A small helical binder for Sphingobium cellulose synthase

The binder covers a patch of Sphingobium cellulose synthase where helices, strands and loops meet. Leucine, isoleucine, methionine and phenylalanine side chains offer nonpolar surface there, among charged residues and backbone groups available for hydrogen bonding. A structure prediction model supplies every structure and binding outcome that follows, and none has been measured.

The target sequence, possibly a single domain of the protein, is: MSEVMRRLMPDQSASGDPKGLALLVAMTAAEIWNTATPAQAHGFFLAVGRKLAAAEPMDDATDLTLLATRANKLWAALDWGHVIFCMEQEGIAIRHQGLPPALDGDVEGLWSEVISAVLEGAYDSWFRALGSGDTLVTRRVDFNGGALDLWHGR

The starting 70-residue minibinder is: MDVKDMTELEHVAALFDIPEEEAEKFLDENGKLDFEKLKKAGLVRGYLRYVAFEDAKENGDYDTAREIPQ

Computed backbone of the complex, before any changes:
């Protein structure tokens, strides 16, 4: 193969039809919710979030501004909006805005439960690695209109 | 040194892993951690360690928390 032919070969970046991928995710979520308790289903997507965090480590972000910059680079690449962190007296308020409002094929309306659990797992993993260890908790505070509020702290 | 024998300055310096002269700028006039100064600095690692320590202390895990600054 000539050098010209090698350069003309695209990178191996396969992308499926967005509708087909969205439907697969929606049906996967529906099957999980149909066969597990709500807590088990939530735990599954928490684990997906922890896996995402492991693929994008943040443990060298020494300040909250740098952490937000790096996290927002990831979210922009995924088209999952952006995050603002607010340091409070007993923890960090996490305001994640601009999430996709829906998932094609999600007739059960599970998208908000899926994406909020994934983000909860990702932020929990990042903050644990940054210094909170096993002591602090991450929890959902509110999810409305594509804006998710989480808490990491006491 | 036991955590209960540490000054607030020594404690903050240990949790944030910084010299005491740098930790001093995070204290108020009473020698207590000034949250507004800490928030302005944004040092996430020291902040999370501090919050985790306070949680462990309130839940009766004081002896475990005392072993942090070895």
């Amino acid at each position: 193969m000539s050098e010209v032919m090698r350069r003309l070969m695209p990178d191996q970046s396969a992308s499926g039809d967005p509708k087909g991928l969205a439907l697969l995710v929606a049906m996967t979520a529906a099957e999980i919710w149909n066969t597990a308790t709500p807590a088990q289903a939530h735990g599954f997507f928490l684990a997906v979030g922890r896996k995402l965090a492991a693929a994008e480590p943040m443990d060298d972000a020494t300040d909250l501004t740098l952490l937000a910059t790096r996290a927002n680079k990831l979210w922009a690449a995924l088209d999952w909006g952006h995050v603002i962190f607010c340091m409070e007296q007993e923890g960090i308020a996490i305001r994640h805005q601009g999430l996709p409002p829906a998932l094609d094929g999600d007739v059960e309306g599970l998208w908000s439960e899926v994406i909020s659990a994934v983000l909860e797992g990702a932020y929990d993993s990042w903050f644990r690695a940054l210094g909170s260890g096993d002591t602090l908790v991450t929890r959902r505070v509110d999810f409305n209109g594509g804006a998710l509020d989480l808490w990491h702290g006491r | 040194m036991d955590v209960k024998d540490m000054t607030e300055l020594e404690h903050v310096a240990a949790l944030f892993d910084i010299p005491e002269e740098e930790a001093e700028k995070f204290l108020d006039e009473n020698g207590k951690l000034d949250f507004e100064k800490l928030k302005k600095a944004g040092l996430v690692r020291g902040y999370l360690r501090y919050v985790a320590f306070e949680d462990a202390k309130e839940n009766g895990d004081y002896d475990t928390a005392r072993e942090i600054p070895q």

The binder meets the target through its third and fourth helices and the loop between them. Every replacement is made in the binder, and each candidate is built on and compared with the running best, initially the starting design.

The first candidate, Arg45Lys, is predicted to be neutral. Arginine, in the fourth helix, rests against target Leu130 and hydrogen-bonds to its backbone. Lysine gives up the bond but still touches Leu130 and also reaches target Thr62, which may compensate. Arg45 stays.

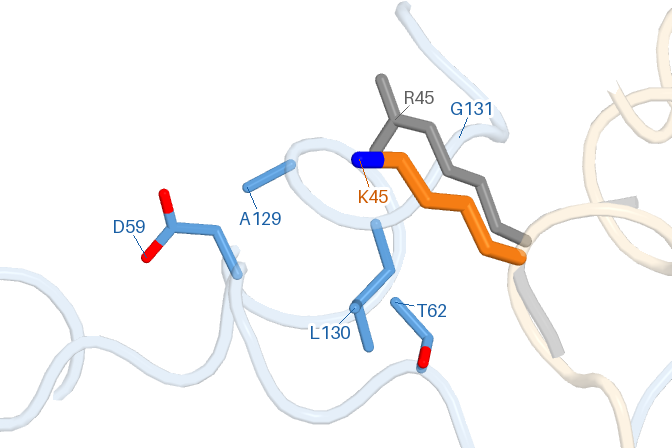
Arg45Lys near target Thr62 and Leu130, with the old side chain in gray, the new one in orange and target residues in blue. These views use one predicted model apiece and draw its polar contacts as dashes; the text goes by what most predictions agree on, which may be fewer bonds.

With Val51Leu, predicted binding is essentially unchanged. Valine, further along that helix, sits against target Glu90, Leu136 and Arg154, and the longer leucine adds target Gly91. Binder Val44 gains target Phe127, but binder Tyr47 loses its contacts with target Gly91 and Ile92. Gains and losses seem to cancel, and valine is kept.

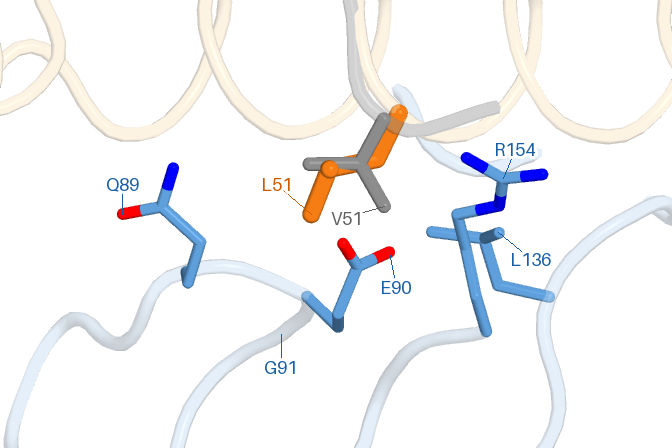
Val51Leu beside target Glu90, Gly91, Leu136 and Arg154.

Lys39Met together with Gly42Trp is computed to be strongly unfavorable. Lys39, in the third helix, lies against target Met87, and Gly42, in the loop, makes a backbone-to-backbone hydrogen bond with target Leu64. The model cannot place this candidate reliably, and it is dropped. A bulky indole might crowd the loop, but the two replacements cannot be judged separately.

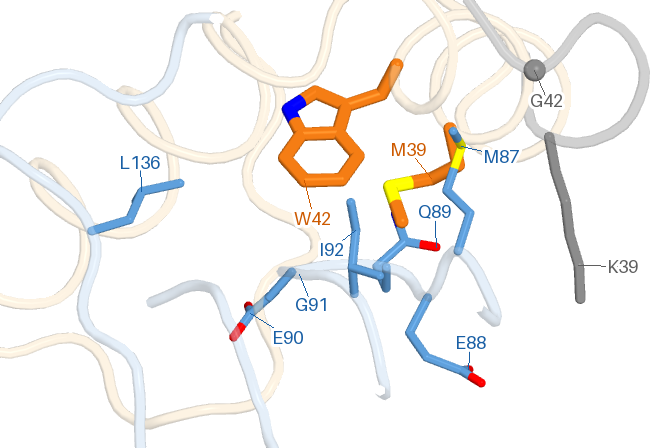
Gly42Trp and Lys39Met laid onto the earlier design's pose, with target Met87, Glu88 and Ile92.

Val44Ile is predicted to be neutral. Valine contacts target Asp63 and Leu64. Isoleucine keeps Asp63, exchanges Leu64 for target Ile92, Phe127 and Leu130, and forms a backbone hydrogen bond with target Thr62. These nonpolar neighbors apparently accommodate either side chain, and the extra contacts bring no computed gain. Val44 remains.

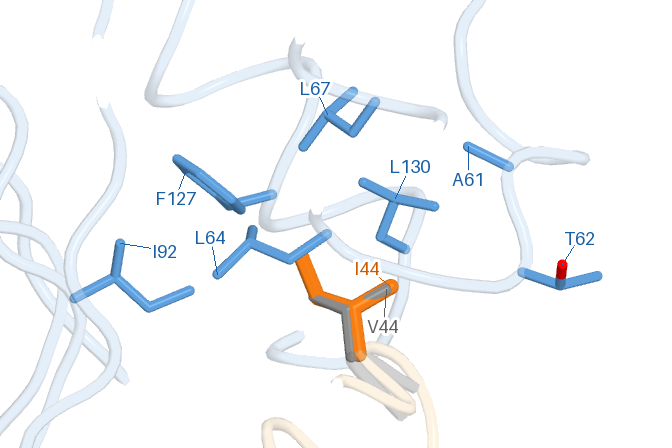
Val44Ile among target Thr62, Leu64, Ile92, Phe127 and Leu130.

Leu38Ala leaves predicted binding about the same. Both side chains only graze target Met87 from the third helix, so shortening this one probably removes little. Binder Tyr47 again loses target Gly91 and Ile92 without evident cost. The replacement is not adopted.

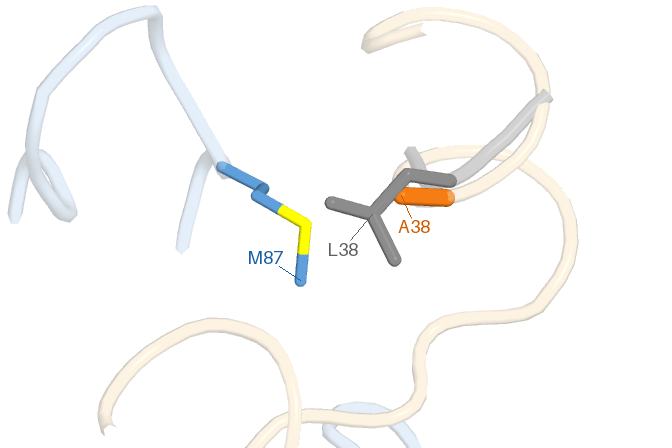
Leu38Ala near target Met87.

For Asp55Phe, the prediction is again neutral. Aspartate, in the fourth helix, touches target Thr135 and Leu136 and forms a salt bridge with target Arg154. Phenylalanine contacts all three but cannot pair charges. Aromatic packing may make up for the lost bridge, which appears individually dispensable. Asp55 is retained.

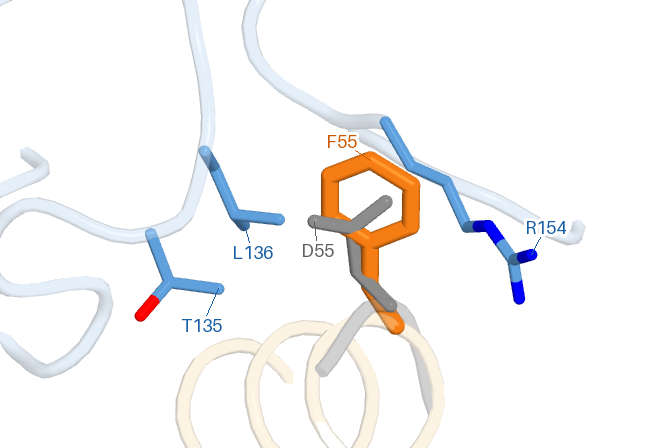
Asp55Phe against target Thr135, Leu136 and Arg154.

Gly42Ile, made alone, is predicted to be severely deleterious. Where glycine bonds to the backbone of target Leu64, isoleucine leaves the binder with no dependable placement. Isoleucine branches right beside its backbone, which may disfavor the loop shape this bond requires. The candidate is discarded.

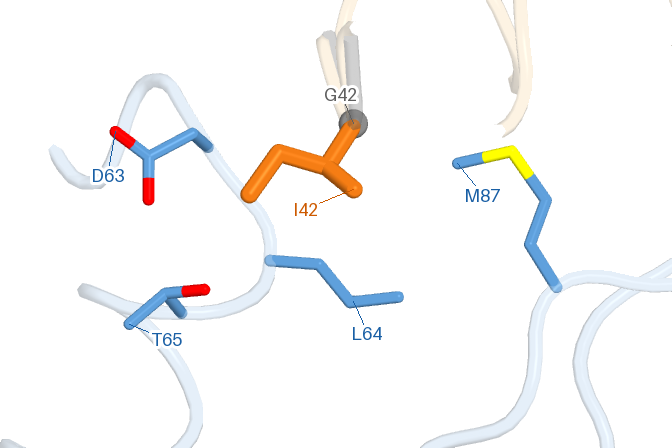
Gly42Ile near target Asp63, Leu64 and Thr65.

When Phe35Leu is paired with Arg49Met, predicted binding is weaker. Phenylalanine, in the third helix, spreads across target Met87, Glu88 and Gln89, whereas leucine only brushes Gln89. In the fourth helix, methionine makes firmer contact with target Gly131 than arginine does. Losing the broad ring is a plausible cause, though neither replacement is tested alone. Neither is kept.

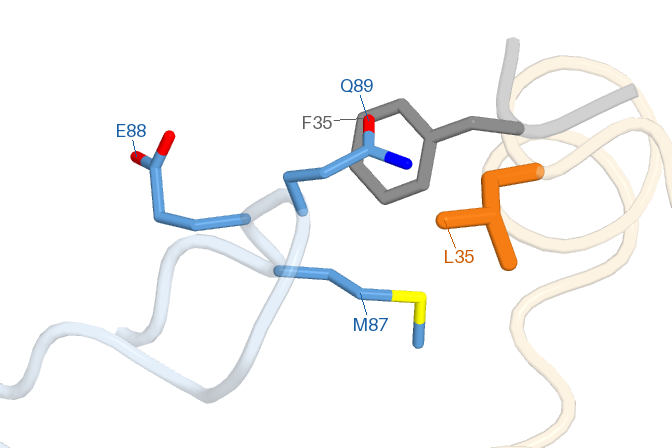
Phe35Leu beside target Met87, Glu88 and Gln89.

The combination of Tyr47Lys and Leu48Gln is computed to be highly unfavorable. Tyr47 lies against target Met87, Gly91 and Ile92 and hydrogen-bonds to the backbones of target Glu88 and Gly91. Leu48 nestles among target Ile92, Phe127, Leu130, Gly131 and Ser132. With both replaced, no trustworthy complex emerges. Putting a charge and an amide on this largely nonpolar surface is probably costly, though the share of each is unknown. The pair is set aside.

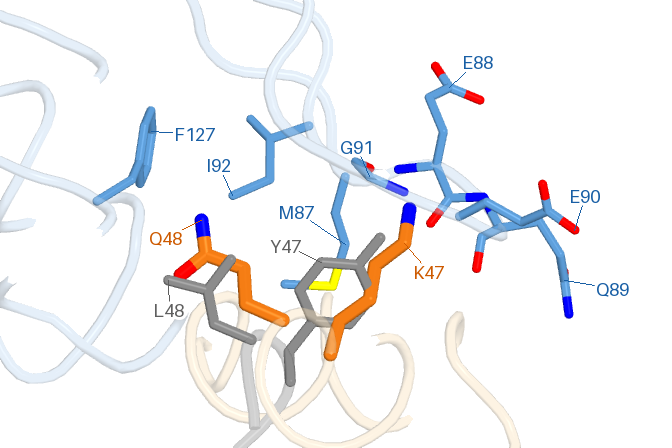
Tyr47Lys and Leu48Gln laid onto the earlier design's pose, with target Met87, Glu88, Ile92 and Phe127.

Tyr47His is predicted to be beneficial. Histidine keeps tyrosine's contact with target Met87 and its bond to the target Glu88 backbone, but leans toward target Gln89 instead of Gly91 and Ile92. Binder Lys39 gains a hydrogen bond to the Met87 backbone, and binder Val44 reaches target Phe127. The smaller ring may let its neighbors settle closer. This candidate becomes the running best.

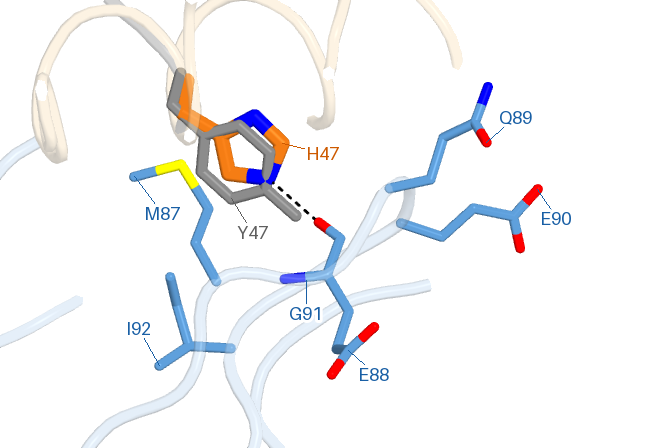
Tyr47His alongside target Met87, Glu88, Gln89 and Gly91.

With Gly42Gln and Pro69Ala, predicted binding is stronger. Glutamine preserves glycine's backbone bond to target Leu64 and adds packing against that leucine. Position 69, in the fifth helix, has no lasting target contact before or after. The contacts point toward glutamine, but an indirect contribution from alanine cannot be excluded. Evidently position 42 need not be glycine, and a flexible chain unbranched near the backbone may fit where isoleucine does not. Both replacements join the running best.

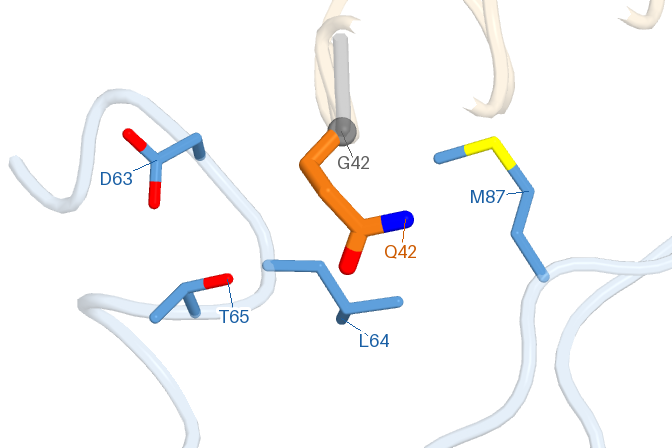
Gly42Gln near target Asp63, Leu64 and Thr65.

Ala41Glu with Glu54Gln is computed to make little difference. Position 41, in the third helix, only skims target Asp63 with either side chain. Glu54 has no persistent target contact, and glutamine just reaches target Arg154. Both positions seem too peripheral for these charge changes to matter, and the running best stands.

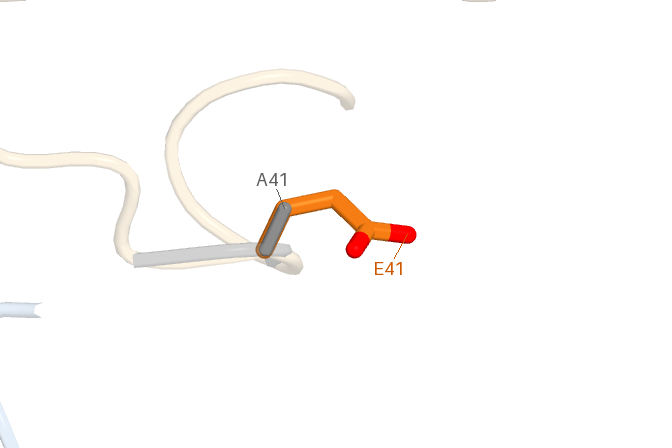
Ala41Glu, with no target residue close enough to be drawn.

Pro19Ser plus Val51Ile is predicted to be neutral. Loop position 19 stays clear of the target, and isoleucine meets the same target residues as valine: Glu90, Leu136 and Arg154. A hydrogen bond from binder His47 to the target Gly91 backbone, apparently a marginal one, is lost. As with leucine, extra bulk at position 51 shows no advantage, and neither replacement carries forward.

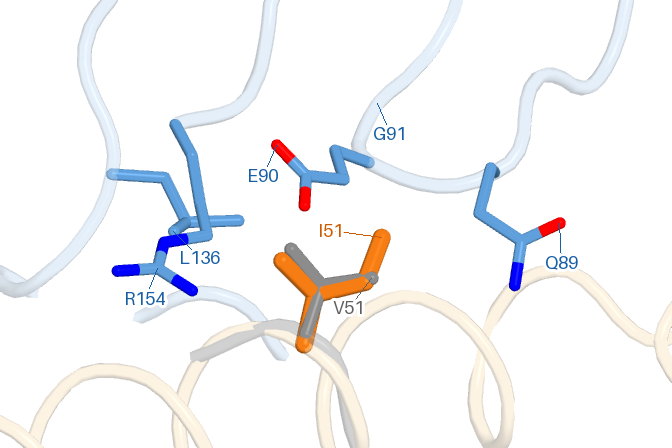
Val51Ile beside target Glu90, Leu136 and Arg154.

His11Lys is computed to be favorable. Neither side chain, in the first helix, makes sustained contact with the target. Binder Arg45 even loses its packing against target Leu130, and binder His47 its bond to target Gly91. The contacts do not explain the gain, which might arise within the binder's own fold. Lys11 enters the running best.

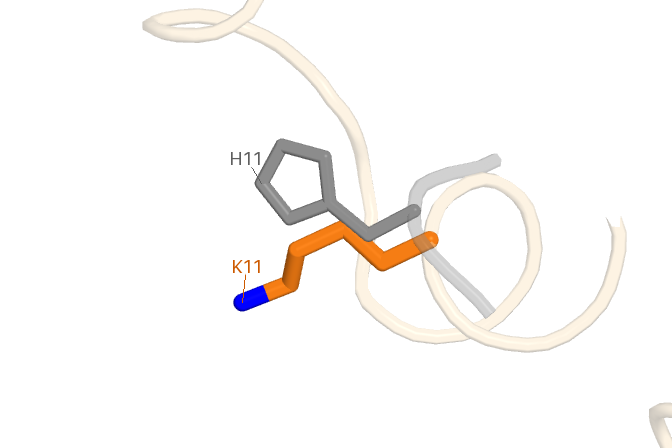
His11Lys, with no target residue near enough to be drawn.

Leu38Phe weakens predicted binding. The ring presses against target Met87, which leucine only grazes, while binder His47 regains its bond to target Gly91 and binder Leu48 contacts target Leu130. These additions do not account for the decline. Since alanine is tolerated here, the larger ring may strain the binder's packing. Leu38 stays.

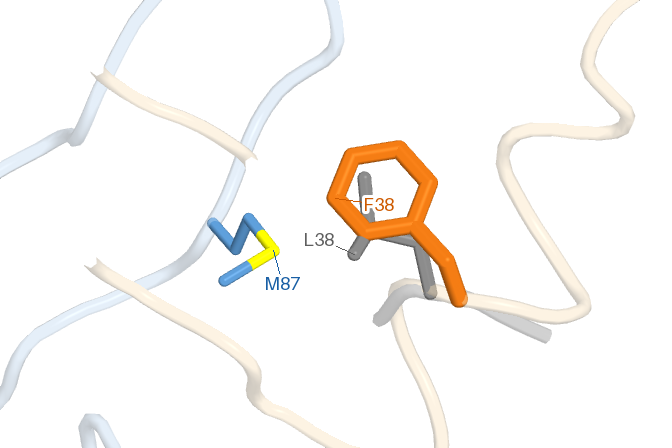
Leu38Phe near target Met87.

For Phe35Tyr with His47Lys, predicted binding is far weaker. Tyrosine touches only target Gln89, losing phenylalanine's contacts with target Met87 and Glu88. Lysine keeps histidine's contacts and adds a bond to the Gln89 backbone. Binder Leu48 gains target Leu130, while binder Ala52 loses target Ser132. Both candidates that alter Phe35 fare poorly, as do both with Lys47, but none isolates the cause. The running best is unchanged.

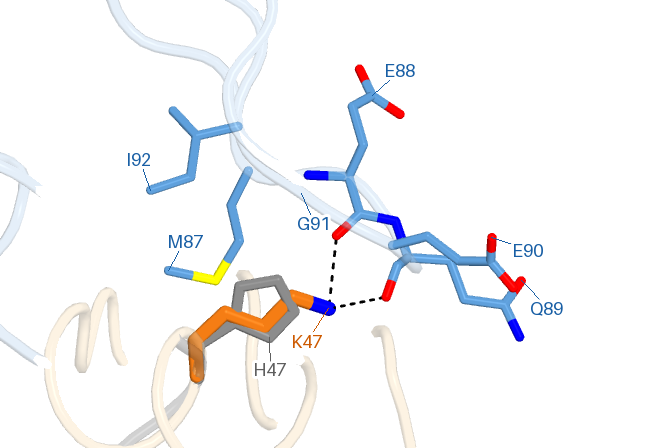
His47Lys beside target Met87, Glu88 and Gln89.

The overall best design carries His11Lys, Gly42Gln, Tyr47His and Pro69Ala. Its interface is modelled with confidence, and its predicted binding is far stronger than that of the starting design.

Its sequence is: MDVKDMTELEKVAALFDIPEEEAEKFLDENGKLDFEKLKKAQLVRGHLRYVAFEDAKENGDYDTAREIAQ

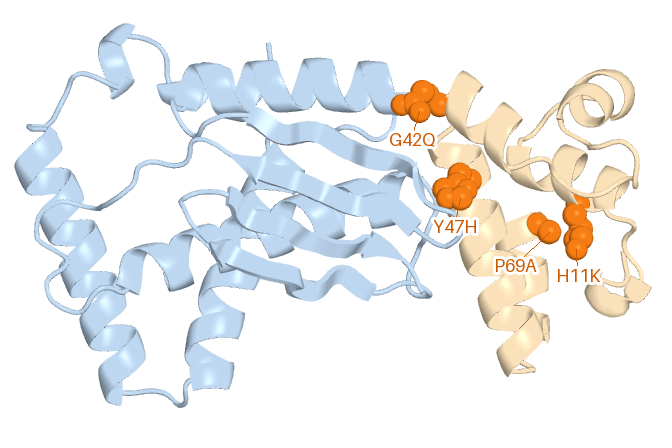
The whole final complex, with the target in pale blue, the binder in pale orange and side chains that differ from the start as orange spheres.

The predictions favor a binder that covers the target stretch from Met87 to Gln89 with phenylalanine at position 35 and histidine at 47, supported by Lys39. Nonpolar side chains at 44 and 48 face target Phe127 and its neighbors, with Val51 and Ala52 against target Leu136. At 42, the favored design keeps the backbone bond to target Leu64 and adds glutamine packing. Arg45 bonds to the target Leu130 backbone, and acidic residues at 55 and 58 pair with target Arg154, although lysine at 45 and phenylalanine at 55 are tolerated. Away from the interface, lysine is preferred to histidine at 11.

The predictions argue against isoleucine at 42 and phenylalanine at 38. With less certainty, because they appear only in pairs, they also discourage tryptophan at 42, lysine at 47, glutamine at 48, and leucine or tyrosine at 35. On this surface, added contacts alone are a poor guide to stronger predicted binding.